# Editing a nanobody against a Deinococcus GAF domain

The target is a GAF domain-containing protein from Deinococcus.

Target sequence: MSTAPRPENEYARLMALAQYGILDTVPEESFDRLVRLASHVLQTPAAYLNFVDGHRQWSKAAAGASPVETPLSESMCAWTITQDTPMVVEDTQQDPRFCDYPMVTGQPHIRMYAGAPLITPSGHRIGTLCVTDTQVHPLSDTDLQTLQDLAALVVTEA

Starting nanobody: QVQLQESGGGLVQAGGSLRLSCAASGSTSSIDINGWYRQAPGKEREFVAGIFRDGSTKYADSVKGRFTISRDNDTVYLQMNSLKPEDTAVYYCAALVIRRGTGPYNVWYWGQGTQVTVSS

Co-folded model of the target and the binder:
Amino acid sequence: MSTAPRPENEYARLMALAQYGILDTVPEESFDRLVRLASHVLQTPAAYLNFVDGHRQWSKAAAGASPVETPLSESMCAWTITQDTPMVVEDTQQDPRFCDYPMVTGQPHIRMYAGAPLITPSGHRIGTLCVTDTQVHPLSDTDLQTLQDLAALVVTEA
Amino acid sequence: QVQLQESGGGLVQAGGSLRLSCAASGSTSSIDINGWYRQAPGKEREFVAGIFRDGSTKYADSVKGRFTISRDNDTVYLQMNSLKPEDTAVYYCAALVIRRGTGPYNVWYWGQGTQVTVSS
Repeated sequence: MSTAPRPENEYARLMALAQYGILDTVPEESFDRLVRLASHVLQTPAAYLNFVDGHRQWSKAAAGASPVETPLSESMCAWTITQDTPMVVEDTQQDPRFCDYPMVTGQPHIRMYAGAPLITPSGHRIGTLCVTDTQVHPLSDTDLQTLQDLAALVVTEA
Repeated sequence: QVQLQESGGGLVQAGGSLRLSCAASGSTSSIDINGWYRQAPGKEREFVAGIFRDGSTKYADSVKGRFTISRDNDTVYLQMNSLKPEDTAVYYCAALVIRRGTGPYNVWYWGQGTQVTVSS
């Protein structure tokens, strides 16, 4: 399986994440609401608010699915945080990075992923707001801008 | 821009071997992943094998242990052993350029395809 490369300045990124105190906290309606809105507006069956620490992806909130914890070796969000713009996987079965990931070959059999990085005011990418579908699901530029805007609101709320 | 040209396809009996080649030209240093895909009549194109910039490889379950992807400079190879009639398809060479920080979509380049026919 293909593991995402570490982002630049990984130590500083992890310190920025730690300052939010968000990992392993209980569910909060303010984040649940934003994740539900992402799923509704982008018309996807599932959405997640995930934070990426040094060894795992951890869900703070989820809509249309249960929150999960995923090792970095199986994390699409770990790839998303290597860039400042949304990452779109139009078909996971066609992407050599992800085609053998457990969430693709087994339940929930995701076929589409789009993630926007959660960018702190200091520029660190600490997680993602992402949407998934079990079918190929094209997104417009407007949809991607909406996902990005919602990700910015998440950072403000955190 | 990246241009890809496949060669080495043909007719072979079941159990036989073929070696496909893919010559890449243009901006080849930008390629993050080289791969082989195949499409049988009436079916979707499917992933066969990939080789990453760091030399690591991936294979579809249906070809593991029989096919080997390799790269020498700007040429990518697919060694296909123990061929089965089910391997009959048009094989496409592909190159993926991962765009970082400039957009949400990766850039795919495709060859024109080479026919592989495995007779029983």

Every structure and binding effect described here is computed, not measured.

## 1. N106F

The binder's Asn106, in CDR3, grazes the target's Asp95 and Arg97. Would I regret ordering N106F?

Prediction: Probably; binding gets far worse. No reliable pose emerges, and a bulky ring likely suits these charged neighbours poorly.

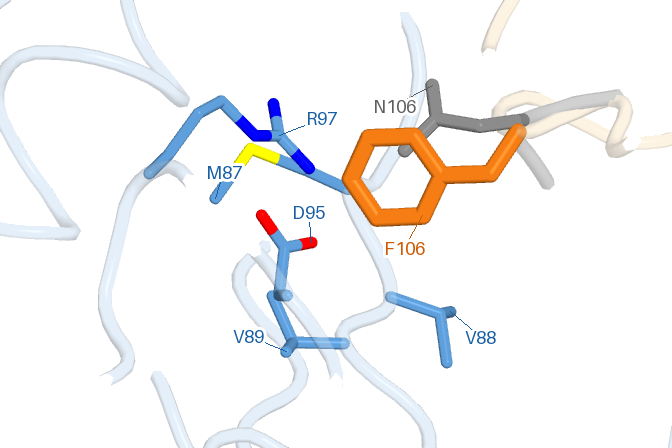
N106F overlaid on the earlier pose near target Asp95 and Arg97, with the old side chain gray, the new orange and target residues blue. In every panel, a dashed line is a polar contact in that particular model; the description keeps to bonds found in a majority of the models.

## 2. K58H/Y105I

Lys58 in CDR2 forms a salt bridge with target Asp100 and hydrogen bonds to Ser2 and the Pro96 and Arg97 backbones. CDR3's Tyr105 lies against target Val88, Glu90 and Leu144 and hydrogen-bonds to Leu139's backbone. How does K58H/Y105I look for binding?

Prediction: Poor; binding deteriorates sharply. The pose is uncertain. Losing lysine's charge or tyrosine's ring and hydroxyl could each be responsible.

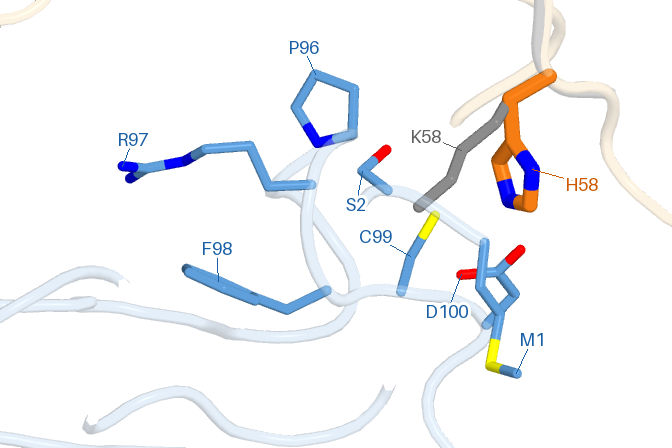
K58H overlaid on the earlier pose near target Ser2, Pro96, Arg97 and Asp100.

## 3. G103H/Y105W

In CDR3, Gly103's backbone hydrogen-bonds to target Thr85, while the binder's Tyr105 covers the patch around target Val88. What does G103H/Y105W do to the interaction?

Prediction: It loosens it. The binder cannot be placed confidently. Tryptophan may fit tyrosine's spot badly, but neither edit is tested alone.

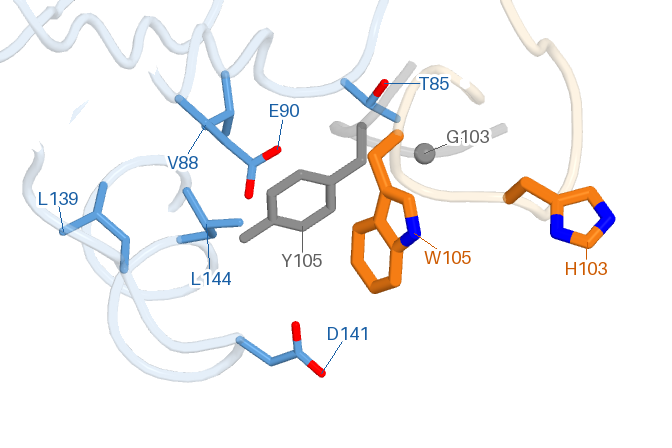
G103H/Y105W overlaid on the earlier pose near target Thr85, Val88 and Leu144.

## 4. I33W/G101Y

CDR1's Ile33 rests on target Pro96 and Arg97, and CDR3's Gly101 skims target Gln83 and Thr85. Good or bad for binding: I33W/G101Y?

Prediction: Very bad. There is no dependable pose, and either large ring might crowd the interface.

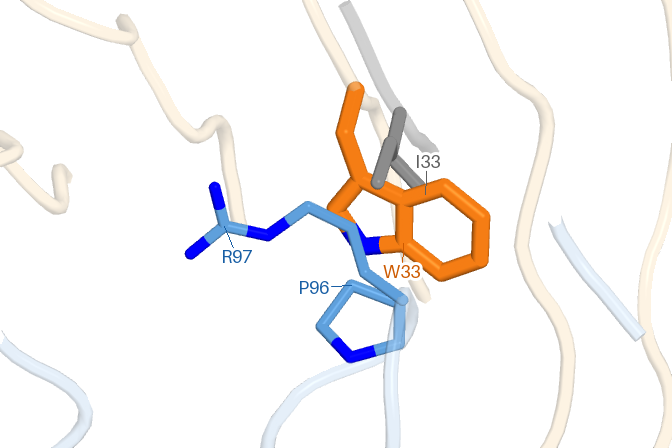
I33W beside target Pro96 and Arg97.

## 5. F52D

Phe52 in CDR2 presses against target Ser2, Pro96 and Arg97. Does F52D hold the target more firmly than the running best, still the starting nanobody?

Prediction: No, far less firmly. The pose is unresolved, but a small, charged aspartate presumably cannot replace the ring's packing surface.

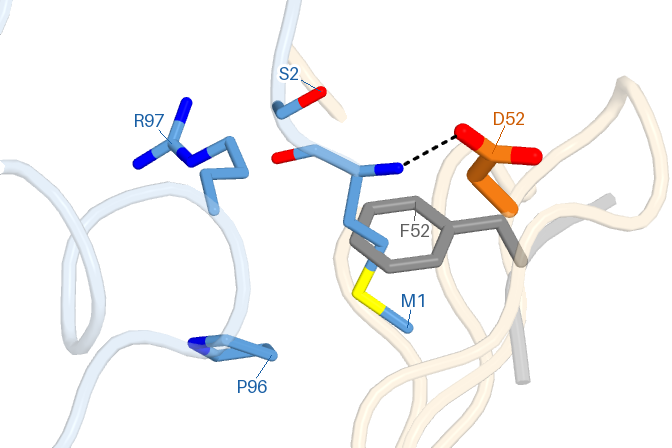
F52D beside target Ser2, Pro96 and Arg97.

## 6. I98K

CDR3's Ile98 leans on target Arg97. Is the effect of I98K on affinity positive, negative or null?

Prediction: Negative. No trustworthy pose shows why, though lysine's positive charge may repel the arginine.

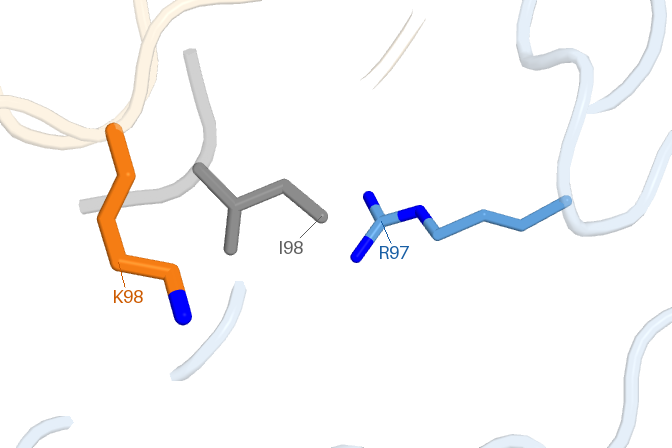
I98K overlaid on the earlier pose near target Arg97.

## 7. K58Y

This design replaces only the binder's Lys58, the partner of target Asp100, Ser2 and nearby backbone. Would I regret ordering K58Y?

Prediction: Probably; binding gets much worse. The binder's placement is unclear. Like histidine, tyrosine seems unable to reproduce lysine's charged hydrogen-bond network.

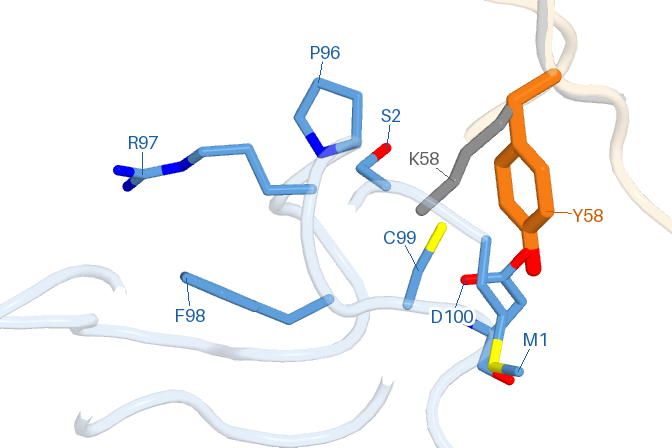
K58Y overlaid on the earlier pose near target Ser2, Pro96, Arg97 and Asp100.

## 8. G103D

The binder's Gly103 meets target Thr85 through its backbone. How does G103D look for binding?

Prediction: Promising; binding improves, and this becomes the running best. Asp103 makes no lasting contact, but the binder's Gly101 now supplies a backbone hydrogen bond to Thr85, suggesting that the loop settles more favorably.

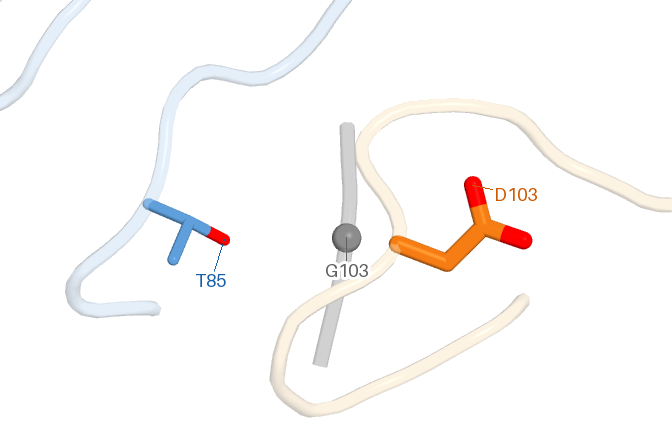
G103D beside target Thr85.

## 9. F52Q

Back in CDR2, Phe52 covers target Pro96 and Arg97. What does F52Q do to the interaction?

Prediction: It loosens it greatly, leaving no convincing pose. Neutral glutamine fails as aspartate does, so the missing ring is a likelier cause than charge alone.

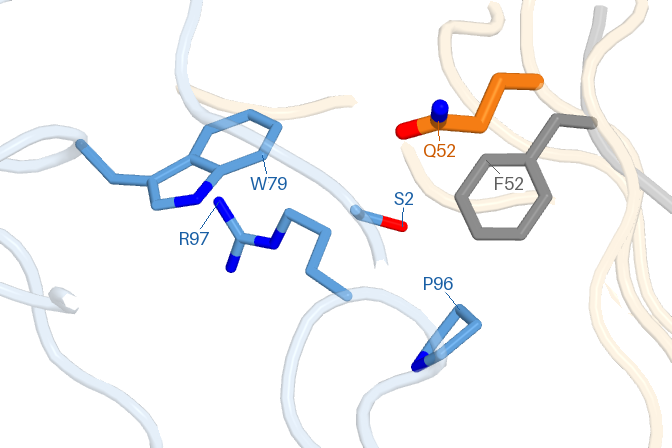
F52Q near target Ser2, Trp79, Pro96 and Arg97.

## 10. R99N

Arg99 in CDR3 has no consistent contact with the target. Good or bad for binding: R99N?

Prediction: Good, and R99N joins G103D in the running best. Asn99 has no stable partner either, so contacts do not explain the gain.

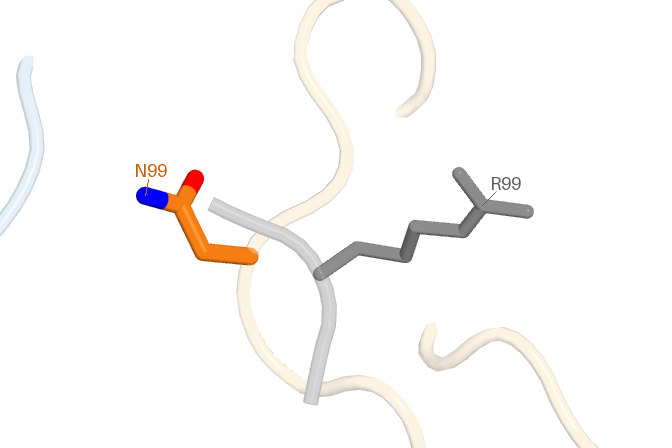
R99N, with no target residue close enough to draw.

## 11. T102D/D103E

Neither Thr102 nor Asp103 in CDR3 steadily touches the target. Does T102D/D103E leave it bound more firmly than the running best does?

Prediction: Yes, far more firmly, and both edits carry forward. Both new residues brush target Thr85, and Glu103 also skims target Gln83 and Pro86. The binder's Asn99 now sits against target Met87 and hydrogen-bonds to Arg97. The pair may help indirectly by repositioning the loop, though their contributions cannot be separated.

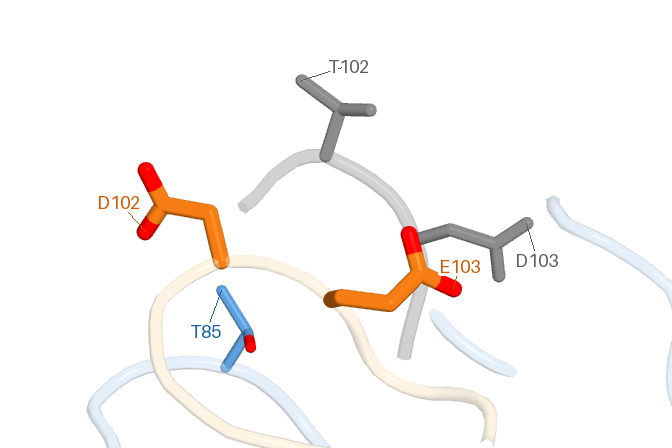
T102D/D103E beside target Thr85.

## 12. N106E

In the running best, the binder's Asn106 hydrogen-bonds to target Asp95 and Arg97. Is the effect of N106E on affinity positive, negative or null?

Prediction: Strongly negative. Glu106 gains a salt bridge to Arg97 but brings its negative charge close to Asp95. The pose shifts, breaking the salt bridge between framework Glu44 and target Arg111. Neutral asparagine probably works because it can serve both oppositely charged neighbours.

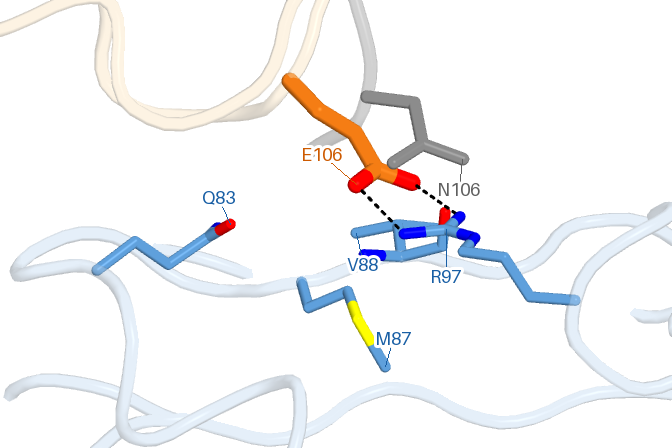
N106E near target Met87, Val88 and Arg97, with the old binder overlaid on the new pose.

## 13. R100K

CDR3's Arg100 uses its backbone to hydrogen-bond to target Gln83. Is R100K something I'd regret ordering?

Prediction: Probably; binding gets worse. Lys100 loses that contact, binder Asn99 releases target Met87 and Arg97, and binder Asn106 loses its bond to target Asp95. The charge is unchanged, so arginine's shape may help organize the loop.

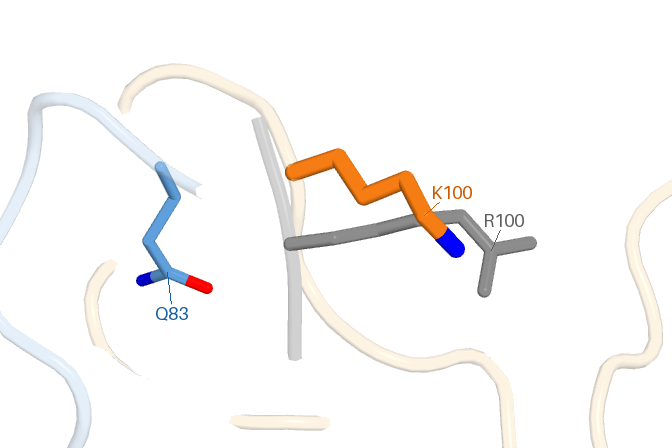
R100K beside target Gln83.

## 14. D102N/P104I

In CDR3, Asp102 lightly touches target Thr85. The binder's Pro104 rests on target Leu144 and shares a backbone-to-backbone hydrogen bond with Val88. How does D102N/P104I look for binding?

Prediction: Poor; binding deteriorates badly. Asn102 still grazes Thr85 and Ile104 still meets Leu144, but the Val88 bond disappears, as does binder Glu44's salt bridge. New hydrogen bonds to Thr85 apparently cannot compensate. Losing proline's rigidity is a plausible cause, but so is losing aspartate's charge.

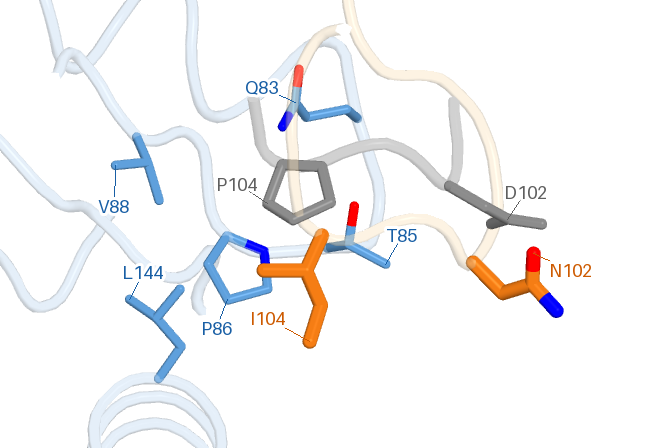
D102N/P104I near target Thr85, Val88 and Leu144.

## 15. E103Y

The binder's Glu103 makes only glancing contact with target Gln83, Thr85 and Pro86. What does E103Y do to the interaction?

Prediction: Nothing notable; the interaction holds, and the running best keeps Glu103. Tyr103 just brushes Thr85, suggesting that this position does not require a negative charge.

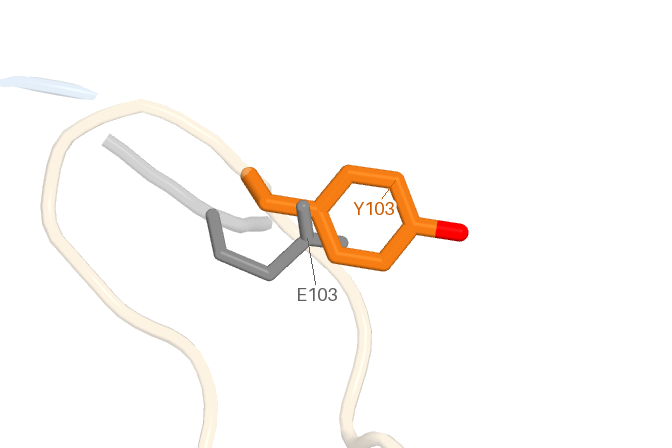
E103Y, with no target residue close enough to draw.

## What this target wants from a binder

The best design carries R99N/T102D/G103E and is predicted to bind far better than the start, with a confidently modelled interface.

Final sequence: QVQLQESGGGLVQAGGSLRLSCAASGSTSSIDINGWYRQAPGKEREFVAGIFRDGSTKYADSVKGRFTISRDNDTVYLQMNSLKPEDTAVYYCAALVINRGDEPYNVWYWGQGTQVTVSS

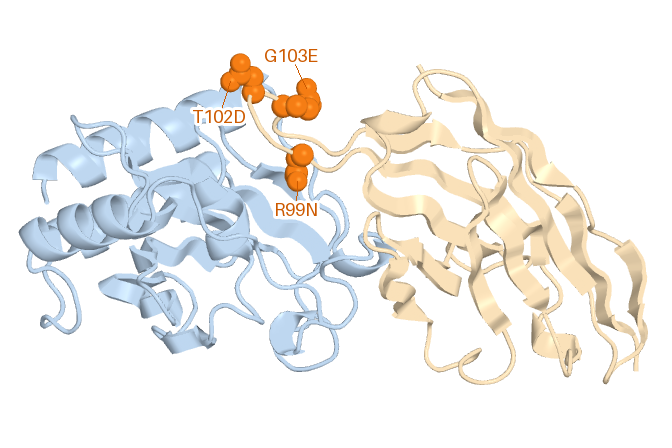
The final complex, with the target pale blue, the binder pale orange and the side chains changed by R99N/T102D/G103E as orange spheres.

The predictions favor hydrophobic side chains around target Pro96 and Arg97, especially the binder's aromatic Phe52, alongside Ile33, Phe47 and Ile98. Around that core, they favor matched polar partners: positive Lys58 for target Asp100, and neutral Asn106 for target Asp95 and Arg97. Framework Tyr37 and Arg45 hydrogen-bond to target Gln94, while the binder's Glu44 pairs with target Arg111.

In CDR3, they favor keeping Pro104 and Tyr105 against target Val88 and Leu144, although each is edited only in combination. The predicted gains all come from binder positions 99, 102 and 103, where polar or acidic replacements appear to help the loop settle along target residues 83 to 88.

The changes to avoid, by these predictions, are removing the ring at binder position 52, replacing Lys58 or Arg100, adding positive charge at 98, and putting an aromatic or acidic side chain at 106.